# Tuning a minibinder against a phage tail assembly chaperone

Target, a tail assembly chaperone from unclassified Queuovirinae (possibly one domain of it): MKLADLFTRQTANETRNMPLELPDGSVSTEFHLEVLSTESDAFRRAETKAKRRAVEAAAIKDEDASADFQAEVEIEMLAAMVVGWNLDEEFTLEGVKELLRESNGNKERLSRFTATRSHWFEVKQKSSSTGSKQK

Starting minibinder, 76 residues: SIERLAREAIERIRATDDPEEMAEIAMEALRALERFPESLRRQRRESFVRVLRAGFRKAGENADRFSELILERLDQ

Backbone model:
């Protein structure tokens, strides 16, 4: 094992395609977001900003308003990892934020997908199920 | 667990009148929370906010000083 075999930074800054969830809960085979890992430089910067925004949230006396502020901070942090999409609309950061506000399924998928190291660092081939016979 | 960590930090914050000590307790809690997996980042952030709220409530008139101390330490 060479020292460089342990490096993860460059790979973490590569994009991966996250398939979008459709309104019926199924996963699109056609449409995706282009996303970065939570180990990316973009996410590290967003996380630092989110920590500072946590101070703002904690200063809000009204707990419902504080929770609303915290929800927006989460959306901002997640959106920082999205660098493109293949939708039939022009890619914009505000469009990403709107998607995350209006589609909880895709918000939760983005959160899980970007934190899942095997999307960037480990490639596993799924075993084939062709050995099953229907009679 | 994240909940126990936050509860213990809040108890320690409530036990002091010194905003510098409150800020140190909150930053210690943040460092401990950051050891949890990235899949729990929402819970980590929510718990950090709860610890900070306890600091703001305890600091009272010293709230601006408490906030300043936290922001300084976050800039490292």
């Amino acid at each position: 094992m060479k020292l460089a075999d342990l490096f993860t930074r460059q790979t973490a800054n590569e994009t991966r395609n996250m398939p979008l969830e459709l309104p019926d809960g199924s996963v699109s085979t056609e449409f995706h977001l282009e996303v970065l890992s939570t180990e990316s430089d973009a996410f590290r910067r967003a996380e630092t900003k989110a920590k500072r925004r946590a101070v703002e949230a904690a200063a809000i006396k009204d707990e419902d308003a504080s929770a609303d502020f915290q929800a927006e901070v989460e959306i901002e942090m997640l959106a920082a990892m999205v660098v493109g999409w293949n939708l039939d609309e022009e890619f914009t950061l505000e469009g990403v934020k709107e998607l995350l506000r209006e589609s909880n399924g895709n918000k939760e998928r983005l959160s899980r997908f970007t934190a899942t190291r095997s999307h960037w660092f480990e490639v596993k081939q799924k075993s084939s199920s062709t050995g099953s016979k229907q009679k | 667990s994240i909940e126990r960590l936050a509860r213990e930090a809040i108890e320690r914050i409530r036990a002091t009148d010194d905003p510098e000590e409150m800020a140190e307790i909150a930053m210690e809690a943040l460092r401990a929370l950051e050891r949890f997996p990235e899949s729990l980042r929402r819970q980590r952030r929510e718990s950090f906010v709860r610890v900070l709220r306890a600091g703001f409530r305890k600091a009272g008139e010293n709230a601006d000083r408490f906030s300043e101390l936290i922001l300084e330490r976050l800039d490292q």

The site was mostly helical. It included a small, nonpolar stretch of the target (Ala54, Val55, Ala57, Ala58 and Ala59), flanked by charged residues such as Glu47, Lys51, Arg52 and Glu74. The binder met it mainly with helix 3, helped by helices 2 and 4.

All structures and binding outcomes here came from computation, and none was measured. Each round changed the best design so far, called the reference, and was compared with it.

## 1. Arg41Pro

Arg41Pro, in binder helix 3, scored level with the starting design, which remained the reference. Arginine had rested on target Phe43 and hydrogen-bonded to target Ser111. Proline kept only the Phe43 contact, suggesting that the hydrogen bond was dispensable.

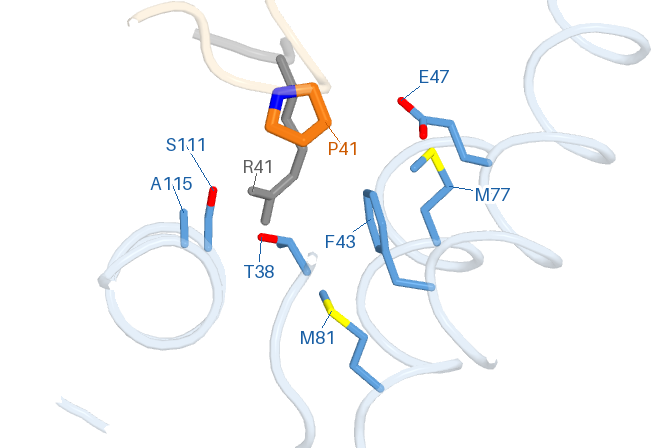
Arg41Pro near target Phe43 and Ser111, with the old side chain gray, the new one orange and target residues blue. These views use one predicted model apiece and draw its polar contacts as dashes; a bond that most other predictions lack is treated as absent in the text.

## 2. Val49Gln

Val49Gln, also in helix 3, left predicted binding about the same and was not kept. Valine had touched target Ala54, Ala57, Ala58 and Gln70. Glutamine gave up Ala57 and Ala58 but hydrogen-bonded to Gln70 and the Ala54 backbone, while binder Arg57 lost its salt bridge to target Glu63. The gains and losses may have cancelled.

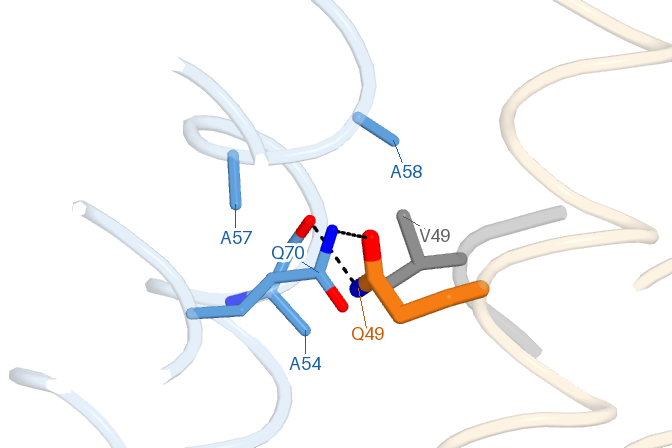
Val49Gln with target Ala54, Ala57, Ala58 and Gln70.

## 3. Glu34Trp

In helix 2, Glu34Trp was computed to be neutral, so the reference stood. A salt bridge to target Lys51 gave way to packing against that lysine and a hydrogen bond to target Glu47. Lysine offers both a charged tip and a hydrocarbon stem, which may explain why either partner served.

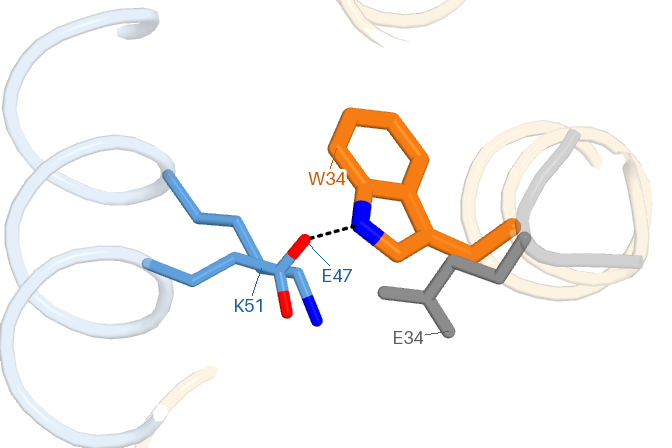
Glu34Trp with target Glu47 and Lys51.

## 4. Arg53Pro

Arg53Pro was predicted to diminish binding severely and was dropped. This helix 3 arginine had lain against target Ala58 and hydrogen-bonded to Ser66 and the backbone of loop residues Ile60 and Lys61. The variant could not be placed reliably on the target. Proline cannot donate those bonds and tends to kink a helix, so either effect could have been responsible.

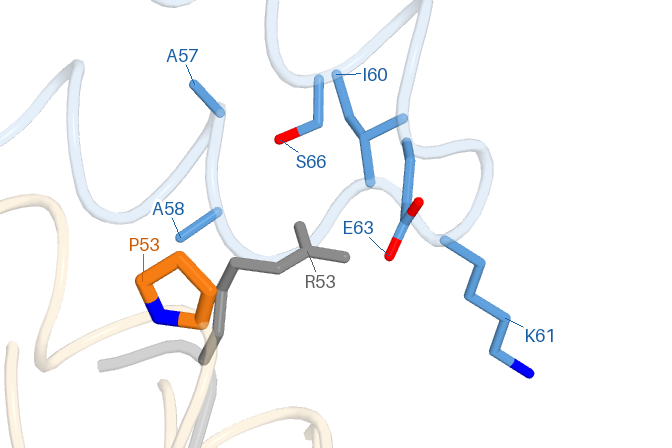
Arg53Pro with target Ala58, Ile60, Lys61 and Ser66.

## 5. Leu52Ile and Ile70Ala

Together, Leu52Ile in helix 3 and Ile70Ala in helix 4 scored far below the reference and were discarded. Binder residue 52 kept target Val55 and Ala58 but lost Ala54, and residue 70 lost its faint contact with Val55. Binder Arg53 also lost its bond to the target Lys61 backbone. Poorer nonpolar packing was a plausible cause, but neither change was tested alone.

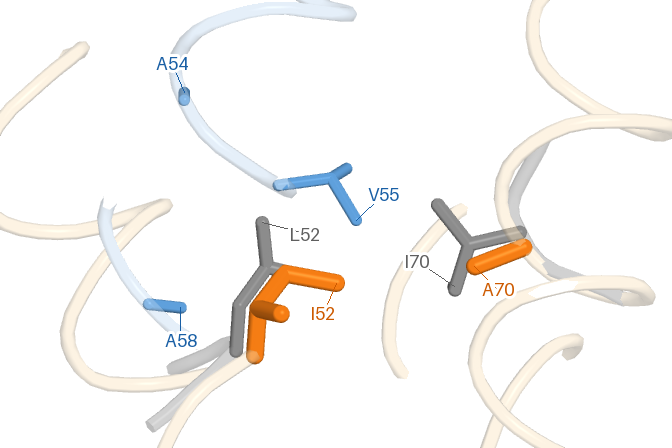
Leu52Ile and Ile70Ala with target Ala54, Val55 and Ala58.

## 6. Asp75Tyr

Asp75Tyr, near the end of helix 4, made no appreciable difference to predicted binding and was set aside. Aspartate had formed a salt bridge with target Arg52, whereas tyrosine lay against the same residue. The charge pair apparently was not essential.

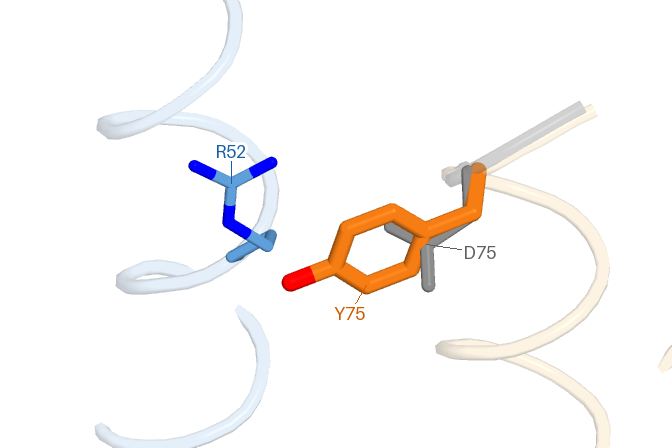
Asp75Tyr with target Arg52.

## 7. Ile70Arg

With Ile70Arg, the binder was predicted to bind far more weakly, and the reference stayed. Isoleucine had only grazed target Val55, yet the variant yielded no trustworthy bound structure. So slight a contact hardly explained this. Perhaps the isoleucine supported the binder's own helix packing, where a long, charged side chain would fit poorly.

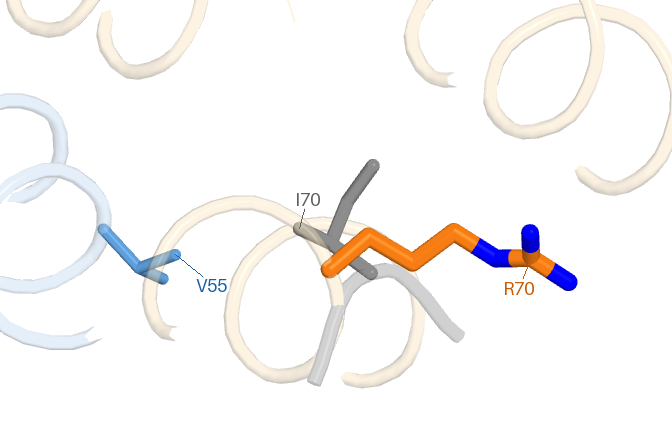
Ile70Arg beside target Val55, with the variant laid onto the earlier design's pose.

## 8. Glu38Tyr

Glu38Tyr, in the loop before helix 3, scored about even with the reference and was not adopted. Glutamate had sat near the similarly charged target Glu47. Tyrosine removed that pairing and packed against target Thr38 and Phe43, while binder Arg53 switched from target Ser66 to Glu63. The contacts did not explain why relieving an apparent repulsion brought no gain.

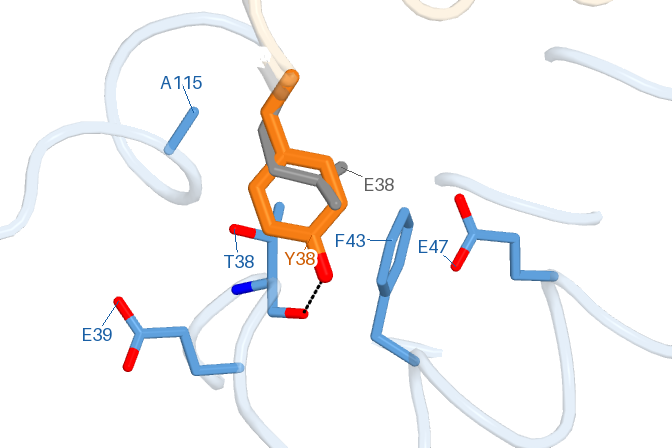
Glu38Tyr with target Thr38, Phe43 and Glu47.

## 9. Arg45Tyr

Arg45Tyr, in helix 3, was predicted to boost binding and became the new reference. Arginine had leaned on target Glu74 and formed a salt bridge with it. Tyrosine instead packed against target Ala50, Ala54 and Gln70, and hydrogen-bonded to the backbone of those alanines. Binder Ile70 also settled against target Val55.

Small alanine side chains leave room for a ring and let its hydroxyl approach the backbone. That fit probably outweighed the lost salt bridge.

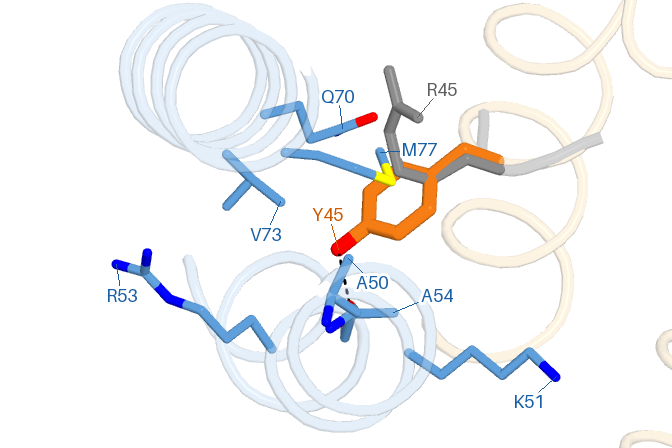
Arg45Tyr with target Ala50, Ala54 and Gln70.

## 10. Phe56Ala

Phe56Ala, further along helix 3, was computed to be unfavorable, so phenylalanine stayed. Its ring had covered target Val55, Ala58 and Ala59, whereas alanine reached only Ala58. Contacts shifted elsewhere too, with binder Glu38 and Arg41 meeting target Thr38. The likely cost was uncovering a nonpolar surface whose short side chains needed a bulky partner.

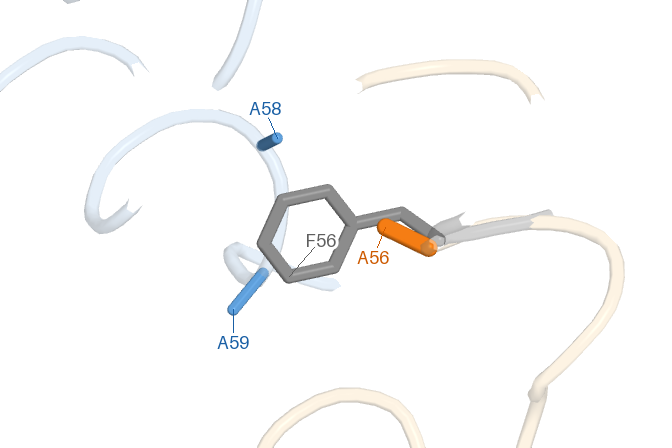
Phe56Ala with target Ala58 and Ala59, with the old binder laid onto the new pose.

## 11. Leu30Met and Arg42Tyr

The pair Leu30Met (helix 2) and Arg42Tyr (helix 3) scored below the reference and was not kept. Methionine touched target Lys51 as leucine had. Arginine had formed salt bridges with target Glu74 and Glu108, despite lying near Lys107, while tyrosine merely rested on Glu74. Losing a positive charge beside those acids seemed the likelier cause, although the pairing left that unproven.

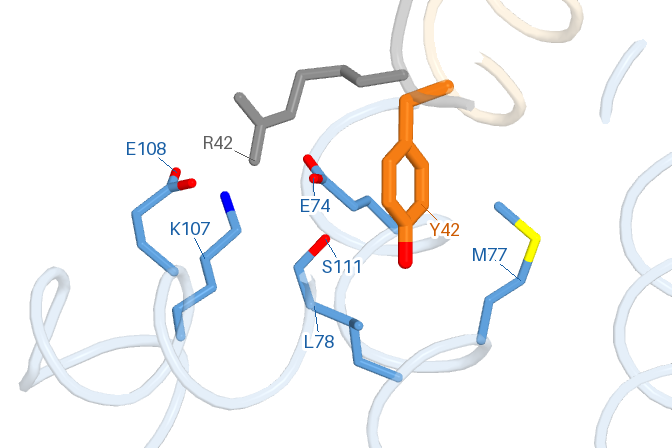
Arg42Tyr with target Glu74, Lys107 and Glu108.

## 12. Leu71Ile

Predicted binding held steady with Leu71Ile, in helix 4, and the reference was unchanged. Leucine had touched target Arg52 and Val55, while isoleucine kept only Val55. The Arg52 contact appeared to contribute little.

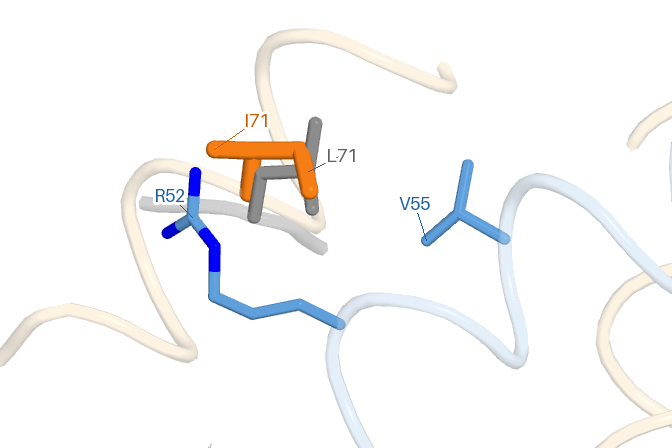
Leu71Ile with target Arg52 and Val55.

## 13. Arg41Pro and Glu46Tyr

A design with both Arg41Pro and Glu46Tyr in helix 3 was predicted to bind more tightly and became the reference. Proline gave up arginine's contacts with target Glu74, Met77 and Ser111, and nestled against Thr38 and Phe43. Glutamate had only brushed target Gln70, but the new tyrosine packed against target Glu74 and hydrogen-bonded to it. Binder Tyr45 left target Ala50, gaining Val73, Met77 and a bond to the Gln70 backbone.

Arg41Pro had been neutral in round 1, which hinted at a role for Tyr46, a better chemical match for an acid than glutamate. That earlier test lacked Tyr45, however, so neither change could take sole credit.

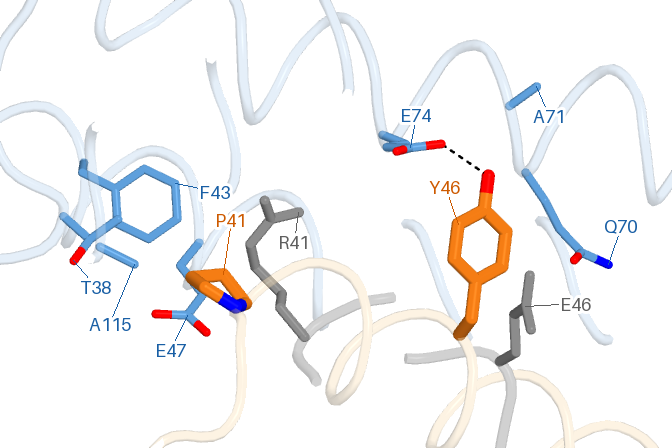
Arg41Pro and Glu46Tyr with target Thr38, Phe43, Gln70 and Glu74.

## 14. Leu71Lys

Leu71Lys was computed to be neither favorable nor unfavorable and was left out. Lysine touched target Val55 as leucine had, presumably through its hydrocarbon stem, and binder Arg53 gained a bond to the target Ala57 backbone. As in round 12, this helix 4 position seemed tolerant.

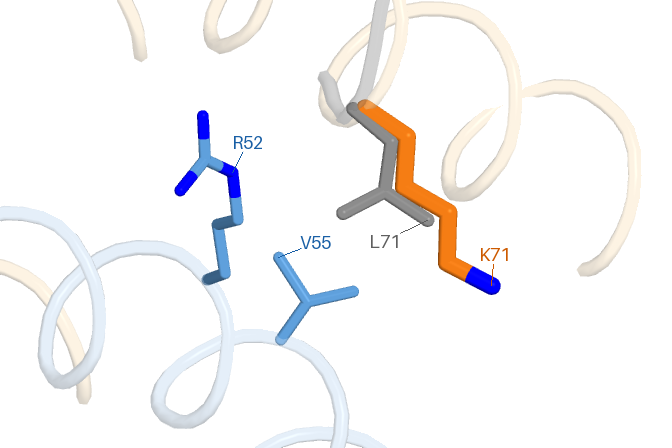
Leu71Lys with target Arg52 and Val55.

## 15. Arg44Gln and Asp75Ile

Arg44Gln in helix 3, combined with Asp75Ile in helix 4, scored on a par with the reference, which was retained. The old side chains had formed salt bridges with target Glu47 and Arg52, respectively. Glutamine hardly reached Glu47, and isoleucine made no lasting contact. Exposed salt bridges compete with water, which may be why these seemed expendable.

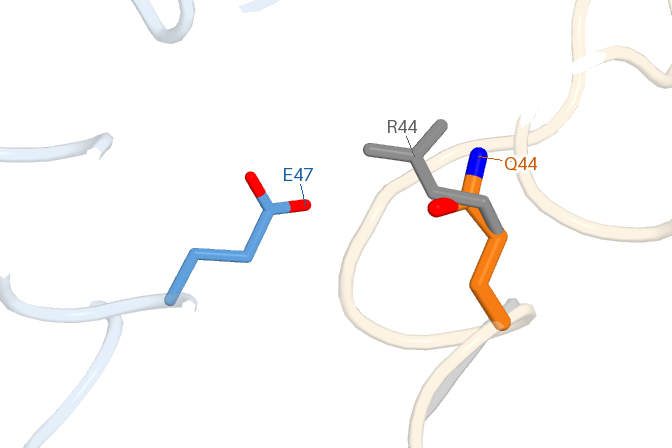
Arg44Gln with target Glu47.

## 16. Tyr45His

Tyr45His was predicted to diminish binding, so tyrosine stayed. Histidine kept target Ala54, Val73 and Met77 but lost Glu74 and Gln70, including the backbone hydrogen bond. Binder Tyr46 also came away from target Glu74, and Pro41 from Thr38. Considered with round 9, this suggested that the position needed tyrosine's larger ring and far-reaching hydroxyl, and that its fit affected its neighbors.

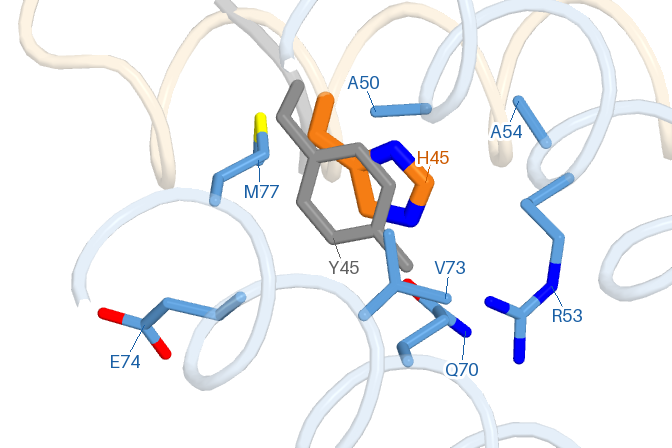
Tyr45His with target Ala54, Gln70, Val73, Glu74 and Met77.

## 17. Ile70Val

Ile70Val left predicted binding essentially unchanged and was not carried forward. The shorter side chain only skimmed target Val55, while binder Leu71 regained target Arg52. Valine preserves isoleucine's branched, nonpolar character, which may be what arginine lacked in round 7.

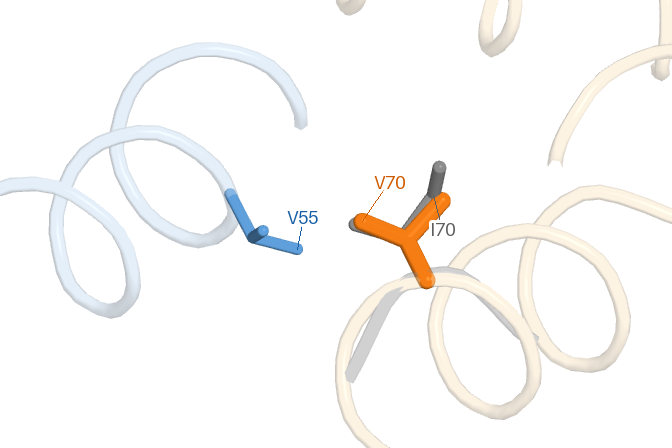
Ile70Val with target Val55.

## The resulting design

The best design came from round 13 and carried Arg41Pro, Arg45Tyr and Glu46Tyr. It scored far above the start, and its interface was predicted with confidence.

Final sequence: SIERLAREAIERIRATDDPEEMAEIAMEALRALERFPESLPRQRYYSFVRVLRAGFRKAGENADRFSELILERLDQ

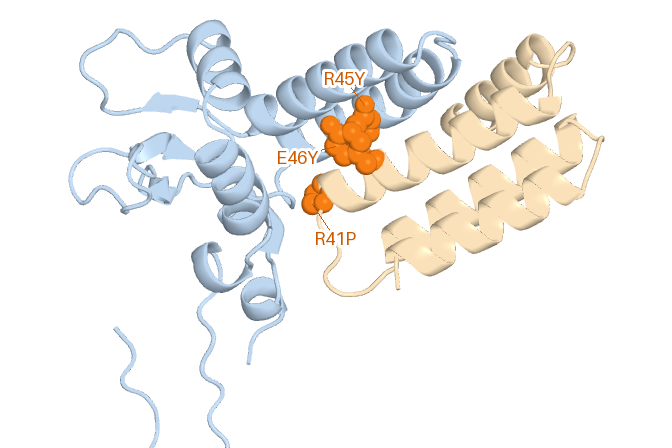
The whole final complex, with the target pale blue, the binder pale orange and side chains that differ from the start as orange spheres.

## What this target wants from a binder

The predictions favored a binder whose helix 3 covered the target's small nonpolar residues with large side chains. Tyrosine at binder position 45 outperformed both arginine and histidine, reaching from target Ala54 to Met77. Phe56 supplied bulk over target Val55, Ala58 and Ala59, with binder Phe48 and Leu52 packing alongside.

Around that center, the models favored binder Arg53 bonding to the target's loop backbone, although only proline was tried in its place. Evidence for Arg42 and Tyr46 against target Glu74, and for Pro41 on target Thr38 and Phe43, was less direct because it came from paired changes. Binder position 70 suited a branched nonpolar residue, either isoleucine or valine.

Binder positions 34, 38, 44, 49, 71 and 75 tolerated the changes tried, with no predicted gain. The predictions argued against proline at 53, arginine at 70, smaller side chains at 45 or 56, and the pairs Leu52Ile with Ile70Ala and Leu30Met with Arg42Tyr.